# Fitting a nanobody to a pentatricopeptide repeat protein

A protein surface that mixes oily patches with charged side chains poses a double problem: a binder must cover the former without leaving the latter stranded, away from water or a polar partner. The target here, a putative pentatricopeptide repeat-containing protein from Pentapetalae, presented such a surface, mostly on helices. All structures and outcomes below came from a prediction model, and real binding may differ.

Target sequence: MTQKGVKPDEVTLLCMLLGYNHSGLVEEGKRIFESMRLHGVFPDRRHYSYMIDLLGRAGQVIEAEELLNQASSTGDSVMWSSLLQSCRIHQTKHVGRRAATKLMDLELEDLSVWLQALNFYSEIGEFETAIYIREVALARKMSGDIALYSHVP

Starting nanobody: QVQLQESGGGLVQAGGSLRLSCAASGRTSNIIRMGWYRQAPGKERELVATILFKVLENYADSVRGRFTIARDNAKNTVYLQMNSLNPEDTAVYYCNAKALRRGSSGVDSYWGQGTQVTVSS

Computed backbone of the complex, before any changes:
């Protein structure tokens, strides 16, 4: 193999994305991520995660949502949580509502997810929604606490 | 336990409208999500529309703009208004409810029996 025939593998591209993510270099990250498809390298969960975080922190939440939708089964609750957090920081209501709904649909049994949604709706001033989530979360915590105590004589 | 009773299905011509209803009874105070799914012959059951925490609506791309989900909080009833129907909407429509499980942190899922919607050209 000659040096000019060596192409970046998925690990090399992951390291580059990590570097661009750490430095906030959004356009560089986009270019490298798109180059993966051109080289026949398929992004894995970690590549998507770094890109979603990079885009979200830069306020490009619509692009991050689009990327998550393209991720199919690779997209998970951690990535949707990252997008929701970015929407809280940037107060992007429409994307944030969709992200909160998607996150809760994926992890309906996870109280931490409900608290993330609660914080989002509170911060954008949608207090009726926040009150509903808070009341359900409190009732669920009480039910879980009761179950734990019922197992202890 | 939660029981779900669907109604409103039937035969309609393309371009027409139908309104489905799903009434929940039993232990309904723990319901946090209600919605509609559909299953066409030979296909997997798919989400159509849901409403979470009484206010958060979600729609499948194929029905967005044509279908509207609504909940009557006083009656524990969810509705699906289906407009601009086409033959591809033909399916059995199932009501689903998700409820907090008593005595744990889990969530239970309840299904109705389904109601047939048939859209003819």
């Amino acid at each position: 193999m000659t040096q000019k025939g060596v192409k970046p593998d998925e690990v090399t591209l992951l390291c580059m994305l990590l570097g661009y993510n750490h430095s906030g270099l959004v356009e560089e990250g986009k270019r490298i991520f798109e180059s993966m498809r051109l080289h026949g390298v398929f992004p894995d969960r970690r590549h998507y995660s770094y890109m979603i975080d990079l885009l979200g922190r830069a306020g490009q939440v619509i692009e991050a949502e689009e990327l998550l939708n393209q991720a199919s089964s690779t997209g998970d609750s951690v990535m949707w949580s990252s997008l929701l957090q970015s929407c809280r920081i940037h107060q992007t209501k429409h994307v944030g509502r969709r992200a909160a709904t998607k996150l809760m649909d994926l992890e309906l049994e996870d109280l931490s997810v409900w608290l993330q949604a609660l914080n989002f709706y509170s911060e954008i001033g949608e207090f009726e929604t926040a009150i509903y989530i808070r009341e359900v979360a409190l009732a669920r915590k009480m039910s879980g606490d009761i179950a734990l105590y019922s197992h202890v004589p | 336990q939660v029981q779900l009773q669907e109604s409103g299905g039937g035969l309609v011509q393309a371009g027409g409208s139908l309104r489905l209803s799903c009434a929940a009874s039993g232990r309904t105070s723990n319901i946090i999500r209600m919605g509609w799914y559909r299953q066409a012959p030979g296909k997997e059951r798919e989400l159509v529309a849901t409403i979470l925490f009484k206010v958060l609506e979600n729609y499948a791309d194929s029905v967005r703009g044509r279908f509207t989900i609504a909940r009557d909080n006083a009656k524990n009833t969810v509705y699906l208004q289906m407009n601009s129907l086409n033959p591809e909407d033909t399916a059995v429509y199932y009501c689903n409810a998700k409820a907090l499980r008593r005595g744990s942190s889990g969530v239970d899922s309840y299904w109705g029996q389904g109601t047939q919607v048939t859209v003819s050209s």

Residues are numbered sequentially along each chain, not by an antibody scheme. Replacements were always in the nanobody, and each mutant was compared with the template, the best design up to that point.

## 1. F53G

In CDR2, F53 lay against target M104, W114, Y132, I133 and V136. Computed binding went up with glycine, and this mutant became the template. The G53 backbone hydrogen-bonded to target Y132, as did that of binder I32, while binder T50 and L52 gained contacts with target D105 and W114, respectively. Removing the ring probably let the loops settle closer.

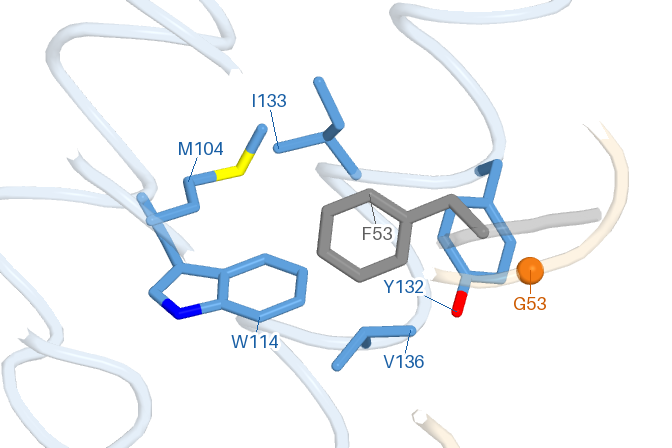
F53G near target M104, W114 and Y132, with the old side chain gray, the new one orange and target residues blue. Here and below, any dashes link polar atoms that lie close in one sampled model; the description keeps to bonds found in a majority of the models.

## 2. S105T

The backbone of S105, in CDR3, hydrogen-bonded to target R140. Threonine left predicted binding about the same and was not kept. The bond persisted, as expected of a main-chain interaction.

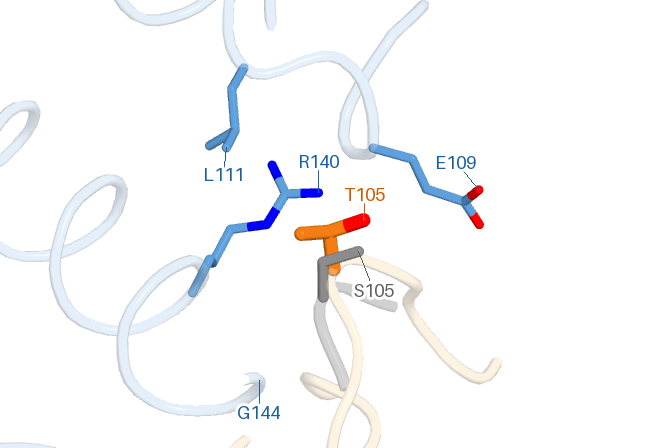
S105T beside target L111 and R140.

## 3. L56W

L56 of CDR2 rested on target Y121, T129 and I133. The mutant underperformed severely in silico, and the model could not place it reliably. Tryptophan was probably too large for the space leucine filled.

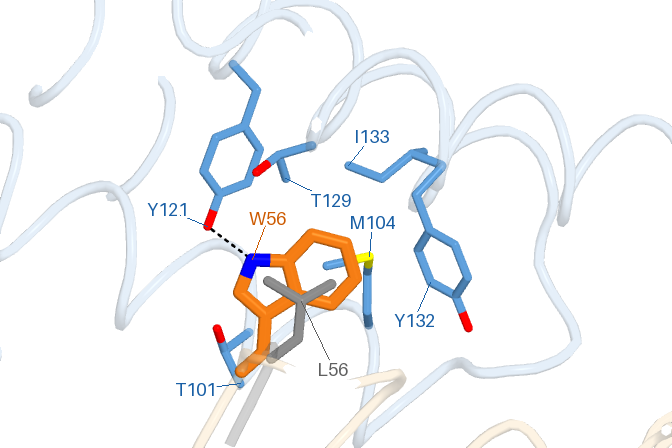
L56W among target Y121, T129 and I133.

## 4. L52M/L56Y/S104N/S105W

In CDR2, L52 touched target M104 and W114, and L56 touched target Y121, T129 and I133. In CDR3, S104 and S105 made backbone hydrogen bonds to target S143 and R140, respectively. Predicted binding was far weaker, with no dependable arrangement of the complex. Another aromatic ring at 56 was a plausible cause, though no replacement could be singled out.

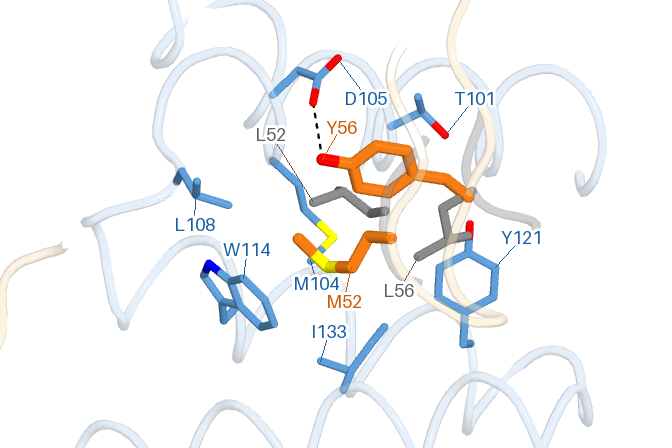
L56Y and L52M near target M104, W114, Y121 and I133.

## 5. R33K

R33 in CDR1 formed a salt bridge with target D105 and leaned on target L108. With lysine, computed binding went down. Both interactions survived, but binder T50 lost touch with target D105. Charge alone seemed insufficient; arginine's broad, flat guanidinium group may have fitted the aspartate and its surroundings better.

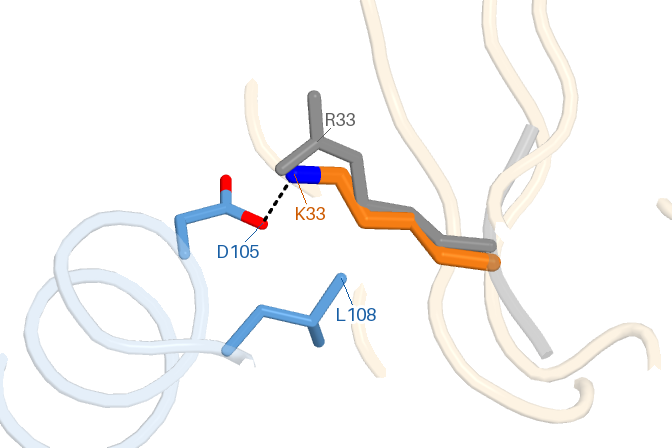
R33K with target D105 and L108.

## 6. V107T

V107 of CDR3 met target E109 through packing and a backbone hydrogen bond. The mutant performed like the template in silico and was set aside. Threonine added another hydrogen bond to the glutamate, which perhaps only replaced one made with water.

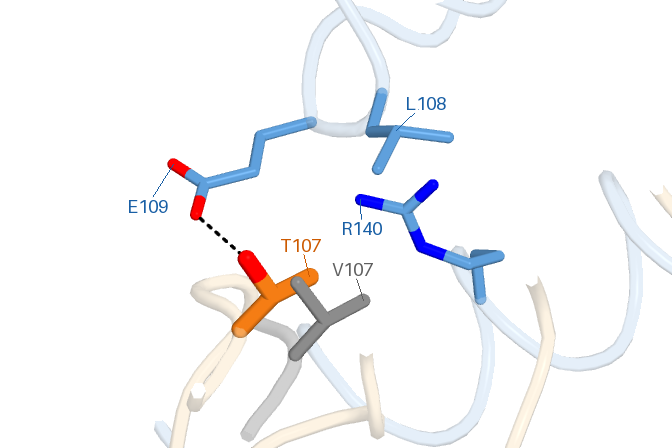
V107T beside target L108 and E109.

## 7. S104T

Binder S104 and target S143 shared a hydrogen bond between their backbones. Predicted binding hardly moved, so serine stayed. T104 merely grazed target R140, and binder I32 lost its bond to target Y132, suggesting that neither hydrogen bond was essential.

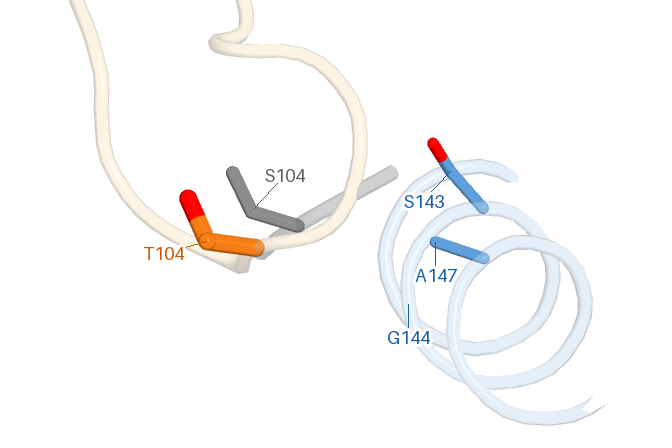
S104T near target S143, G144 and A147.

## 8. V107L

Leucine next replaced V107, the neighbor of target E109. Computed binding held level, and the template was unchanged. L107 kept the backbone bond and also reached target L108 and R140, while binder N58 and S105 added packing. The extra contacts brought no evident benefit at this apparently tolerant position.

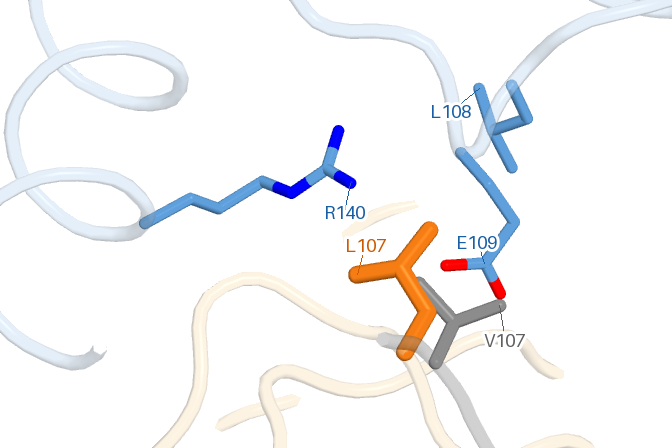
L107 replacing valine (V107L) among target L108, E109 and R140.

## 9. L52I

L52 sat against target M104 and W114. The isoleucine mutant outperformed the template in silico and took its place. I52 retained both contacts and added target L108, although binder I32 lost its bond to target Y132. The reshaped side chain may have fitted this hydrophobic patch more comfortably.

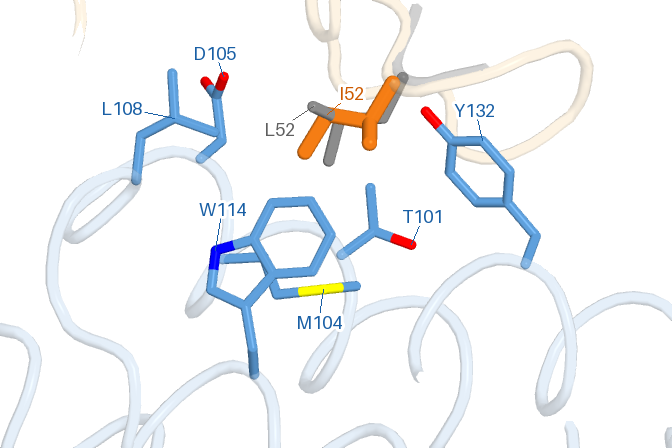
L52I facing target M104, L108 and W114.

## 10. I32R/G53A/L56D/S104Y

I32 of CDR1 touched target L108, W114 and V136, and binder L56 touched target Y121 and I133. The backbones of binder G53 and S104 bonded to target Y132 and S143, respectively. Computed binding went down steeply, and no trustworthy complex emerged. Placing two charges against hydrophobic surface was probably costly, but the replacements were not tested separately.

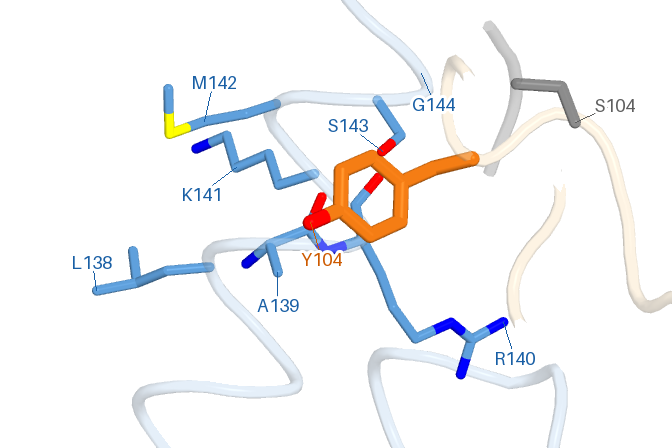
S104Y, with the mutant laid onto the earlier design's pose, near target R140, M142 and S143.

## 11. I52F/G53F/K54N/G103S

In CDR2, I52 contacted target M104, L108 and W114, G53 bonded to target Y132, and K54 had no stable partner. G103 of CDR3 brushed target S143 and A147. Predicted binding was weaker for this combination.

Both phenylalanines packed broadly, sharing target W114, while N54 and S103 made only glancing contacts. However, the backbone bond at 53 vanished, binder I32 and R33 left target L108, and binder L56 left target I133. The rings may have propped the surfaces apart, consistent with the earlier gain from F53G.

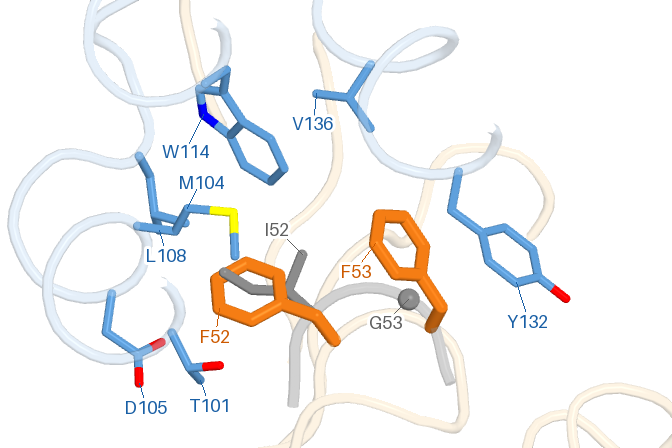
I52F and G53F near target M104, W114, Y132 and V136.

## 12. G103S

This mutant altered only G103, which skimmed target S143 and A147. Computed binding was essentially unchanged, and glycine was retained. Serine made the same faint contacts, so it was an unlikely cause of the preceding loss.

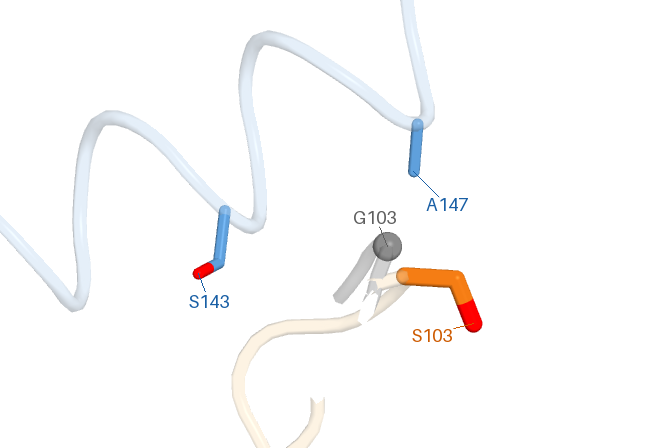
G103S beside target S143 and A147.

## 13. R33P

In this template, R33 held target D105 by a salt bridge and a hydrogen bond to its backbone, and also touched target L108. Proline underperformed in silico. It kept only the leucine contact, and nearby interactions were reshuffled. Leaving the aspartate without its positive partner was the likely cost.

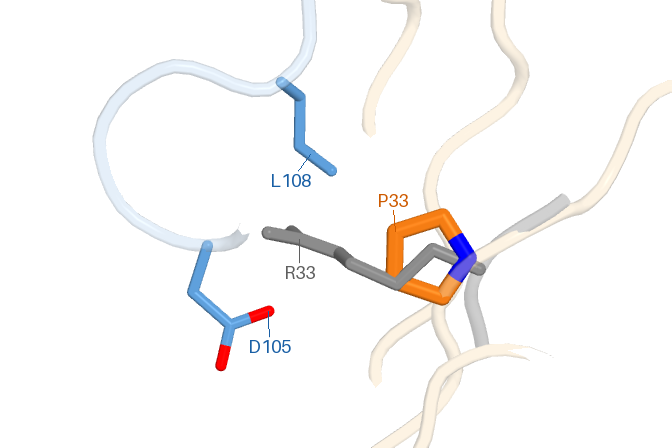
R33P with target D105 and L108.

## 14. I52M

I52 lay on target M104, L108 and W114. Predicted binding with methionine was comparable, and isoleucine stayed. M52 gave up target L108, while binder I32 and L56 gained contacts with target Y132. That leucine contact was thus apparently dispensable, and the contacts did not fully explain the preferences at 52.

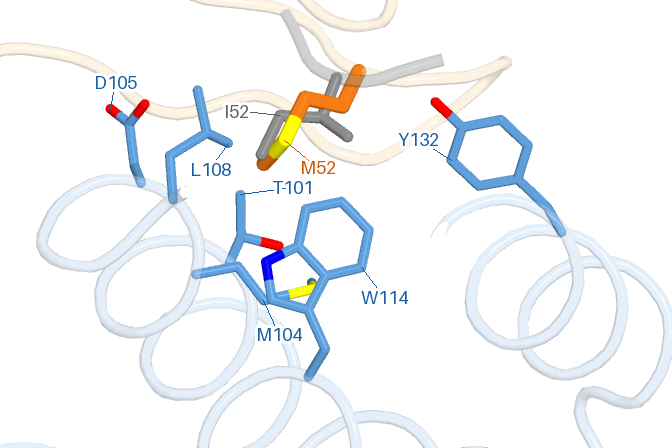
I52M facing target M104, L108 and W114.

## 15. R33W

Tryptophan replaced R33, the partner of target D105 and L108. Computed binding went down sharply. W33 still hydrogen-bonded to the aspartate and touched the leucine, but could form no salt bridge. Since uncharged proline had cost less, the rigid bulk of the ring probably added a penalty.

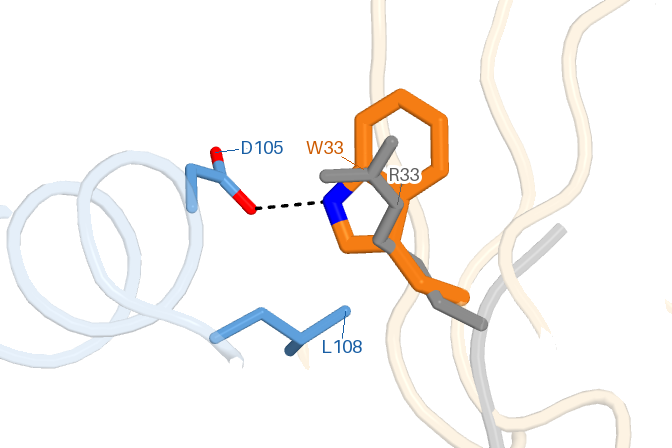
R33W with target D105 and L108.

## 16. V55N/L100S/R102S/S105T

V55 of CDR2 grazed target T129. In CDR3, L100 rested on target R140, S105 bonded to it through the backbone, and R102 had no lasting contact. Predicted binding was stronger, and all four replacements entered the template.

T105 kept its bond and added packing on target L111, while binder I52 lost target W114. N55, S100 and S102 behaved much like their predecessors. S105T alone had been neutral in an earlier template, and the contacts did not reveal the source of the gain. Small polar residues may simply have suited the interface rim.

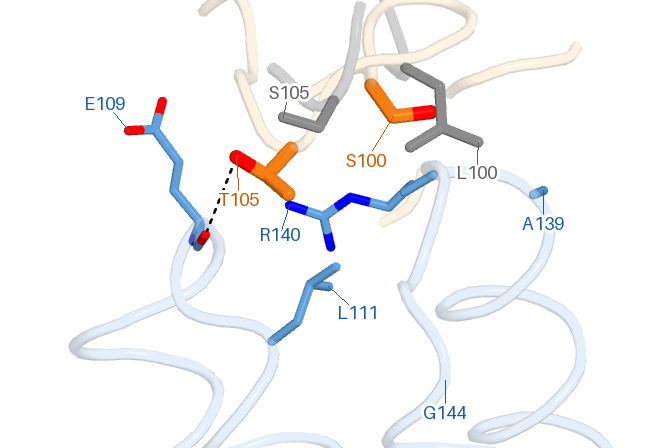
S105T and L100S near target L111, A139 and R140.

## 17. I32D/N55A/E57R/T105R

I32 now lightly touched target L108, W114, Y132, V136 and R140. In CDR2, N55 and E57 skimmed target T129 and T101, respectively, while binder T105 engaged target L111 and R140. This mutant underperformed by a wide margin in silico, yielding no credible binding mode. An aspartate facing mostly hydrophobic residues, or an arginine beside target R140, could each have contributed.

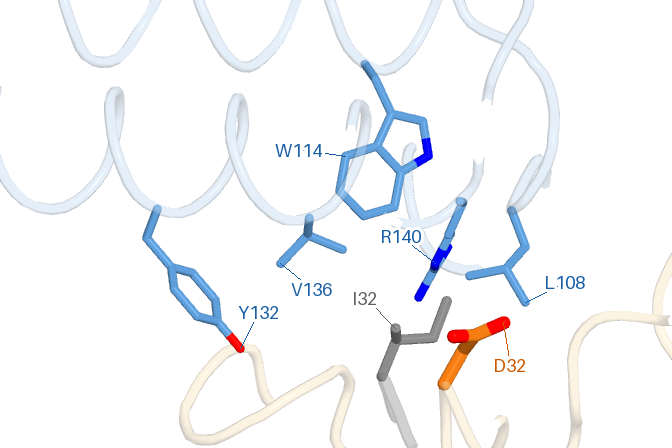
I32D near target L108, W114, Y132 and V136.

## 18. N58W

N58 of CDR2 hydrogen-bonded to target D105. Computed binding stayed about level, and the replacement was not adopted. W58 instead lay on target R98, T101 and K102, and binder D61 and R64 reached target N69 and R98, respectively. Binder R33 lost its packing on target D105, so gains and losses may have cancelled.

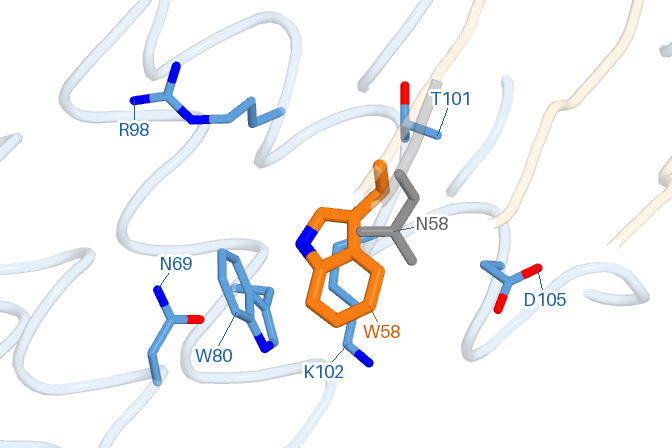
N58W near target R98, T101, K102 and D105.

## What the predictions favor

The best design was mutant 16, carrying L52I/F53G/V55N/L100S/R102S/S105T. Its predicted binding was far stronger than that of the starting nanobody, although the modelled interface was only moderately certain.

Final nanobody: QVQLQESGGGLVQAGGSLRLSCAASGRTSNIIRMGWYRQAPGKERELVATIIGKNLENYADSVRGRFTIARDNAKNTVYLQMNSLNPEDTAVYYCNAKASRSGSTGVDSYWGQGTQVTVSS

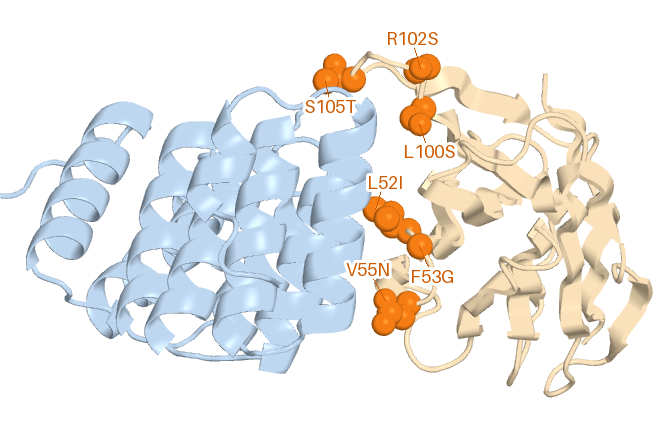
The whole final complex, with the target pale blue, the binder pale orange and side chains that differ from the start as orange spheres.

The predictions favored arginine at binder position 33, paired with target D105 and supported by hydrogen bonds from binder T50 and N58. The hydrophobic surface was best served by modest side chains: isoleucine or methionine at binder 52 against target M104, and leucine at binder 56 against target Y121, T129 and I133. Glycine at binder 53 allowed a backbone bond to target Y132.

Toward the edges, binder K54 paired with target E128, and binder K98 lay on target L108. Binder positions 105 and 107 bonded through their backbones to target R140 and E109, tolerating serine or threonine at 105 and valine, threonine or leucine at 107.

The predictions argued against substituting binder R33 and against large rings at binder 53 or 56. Less certainly, because they were tried only in combinations, charges at binder 32 or 56 also looked best avoided. Overall, a close fit appeared to matter more than additional contacts.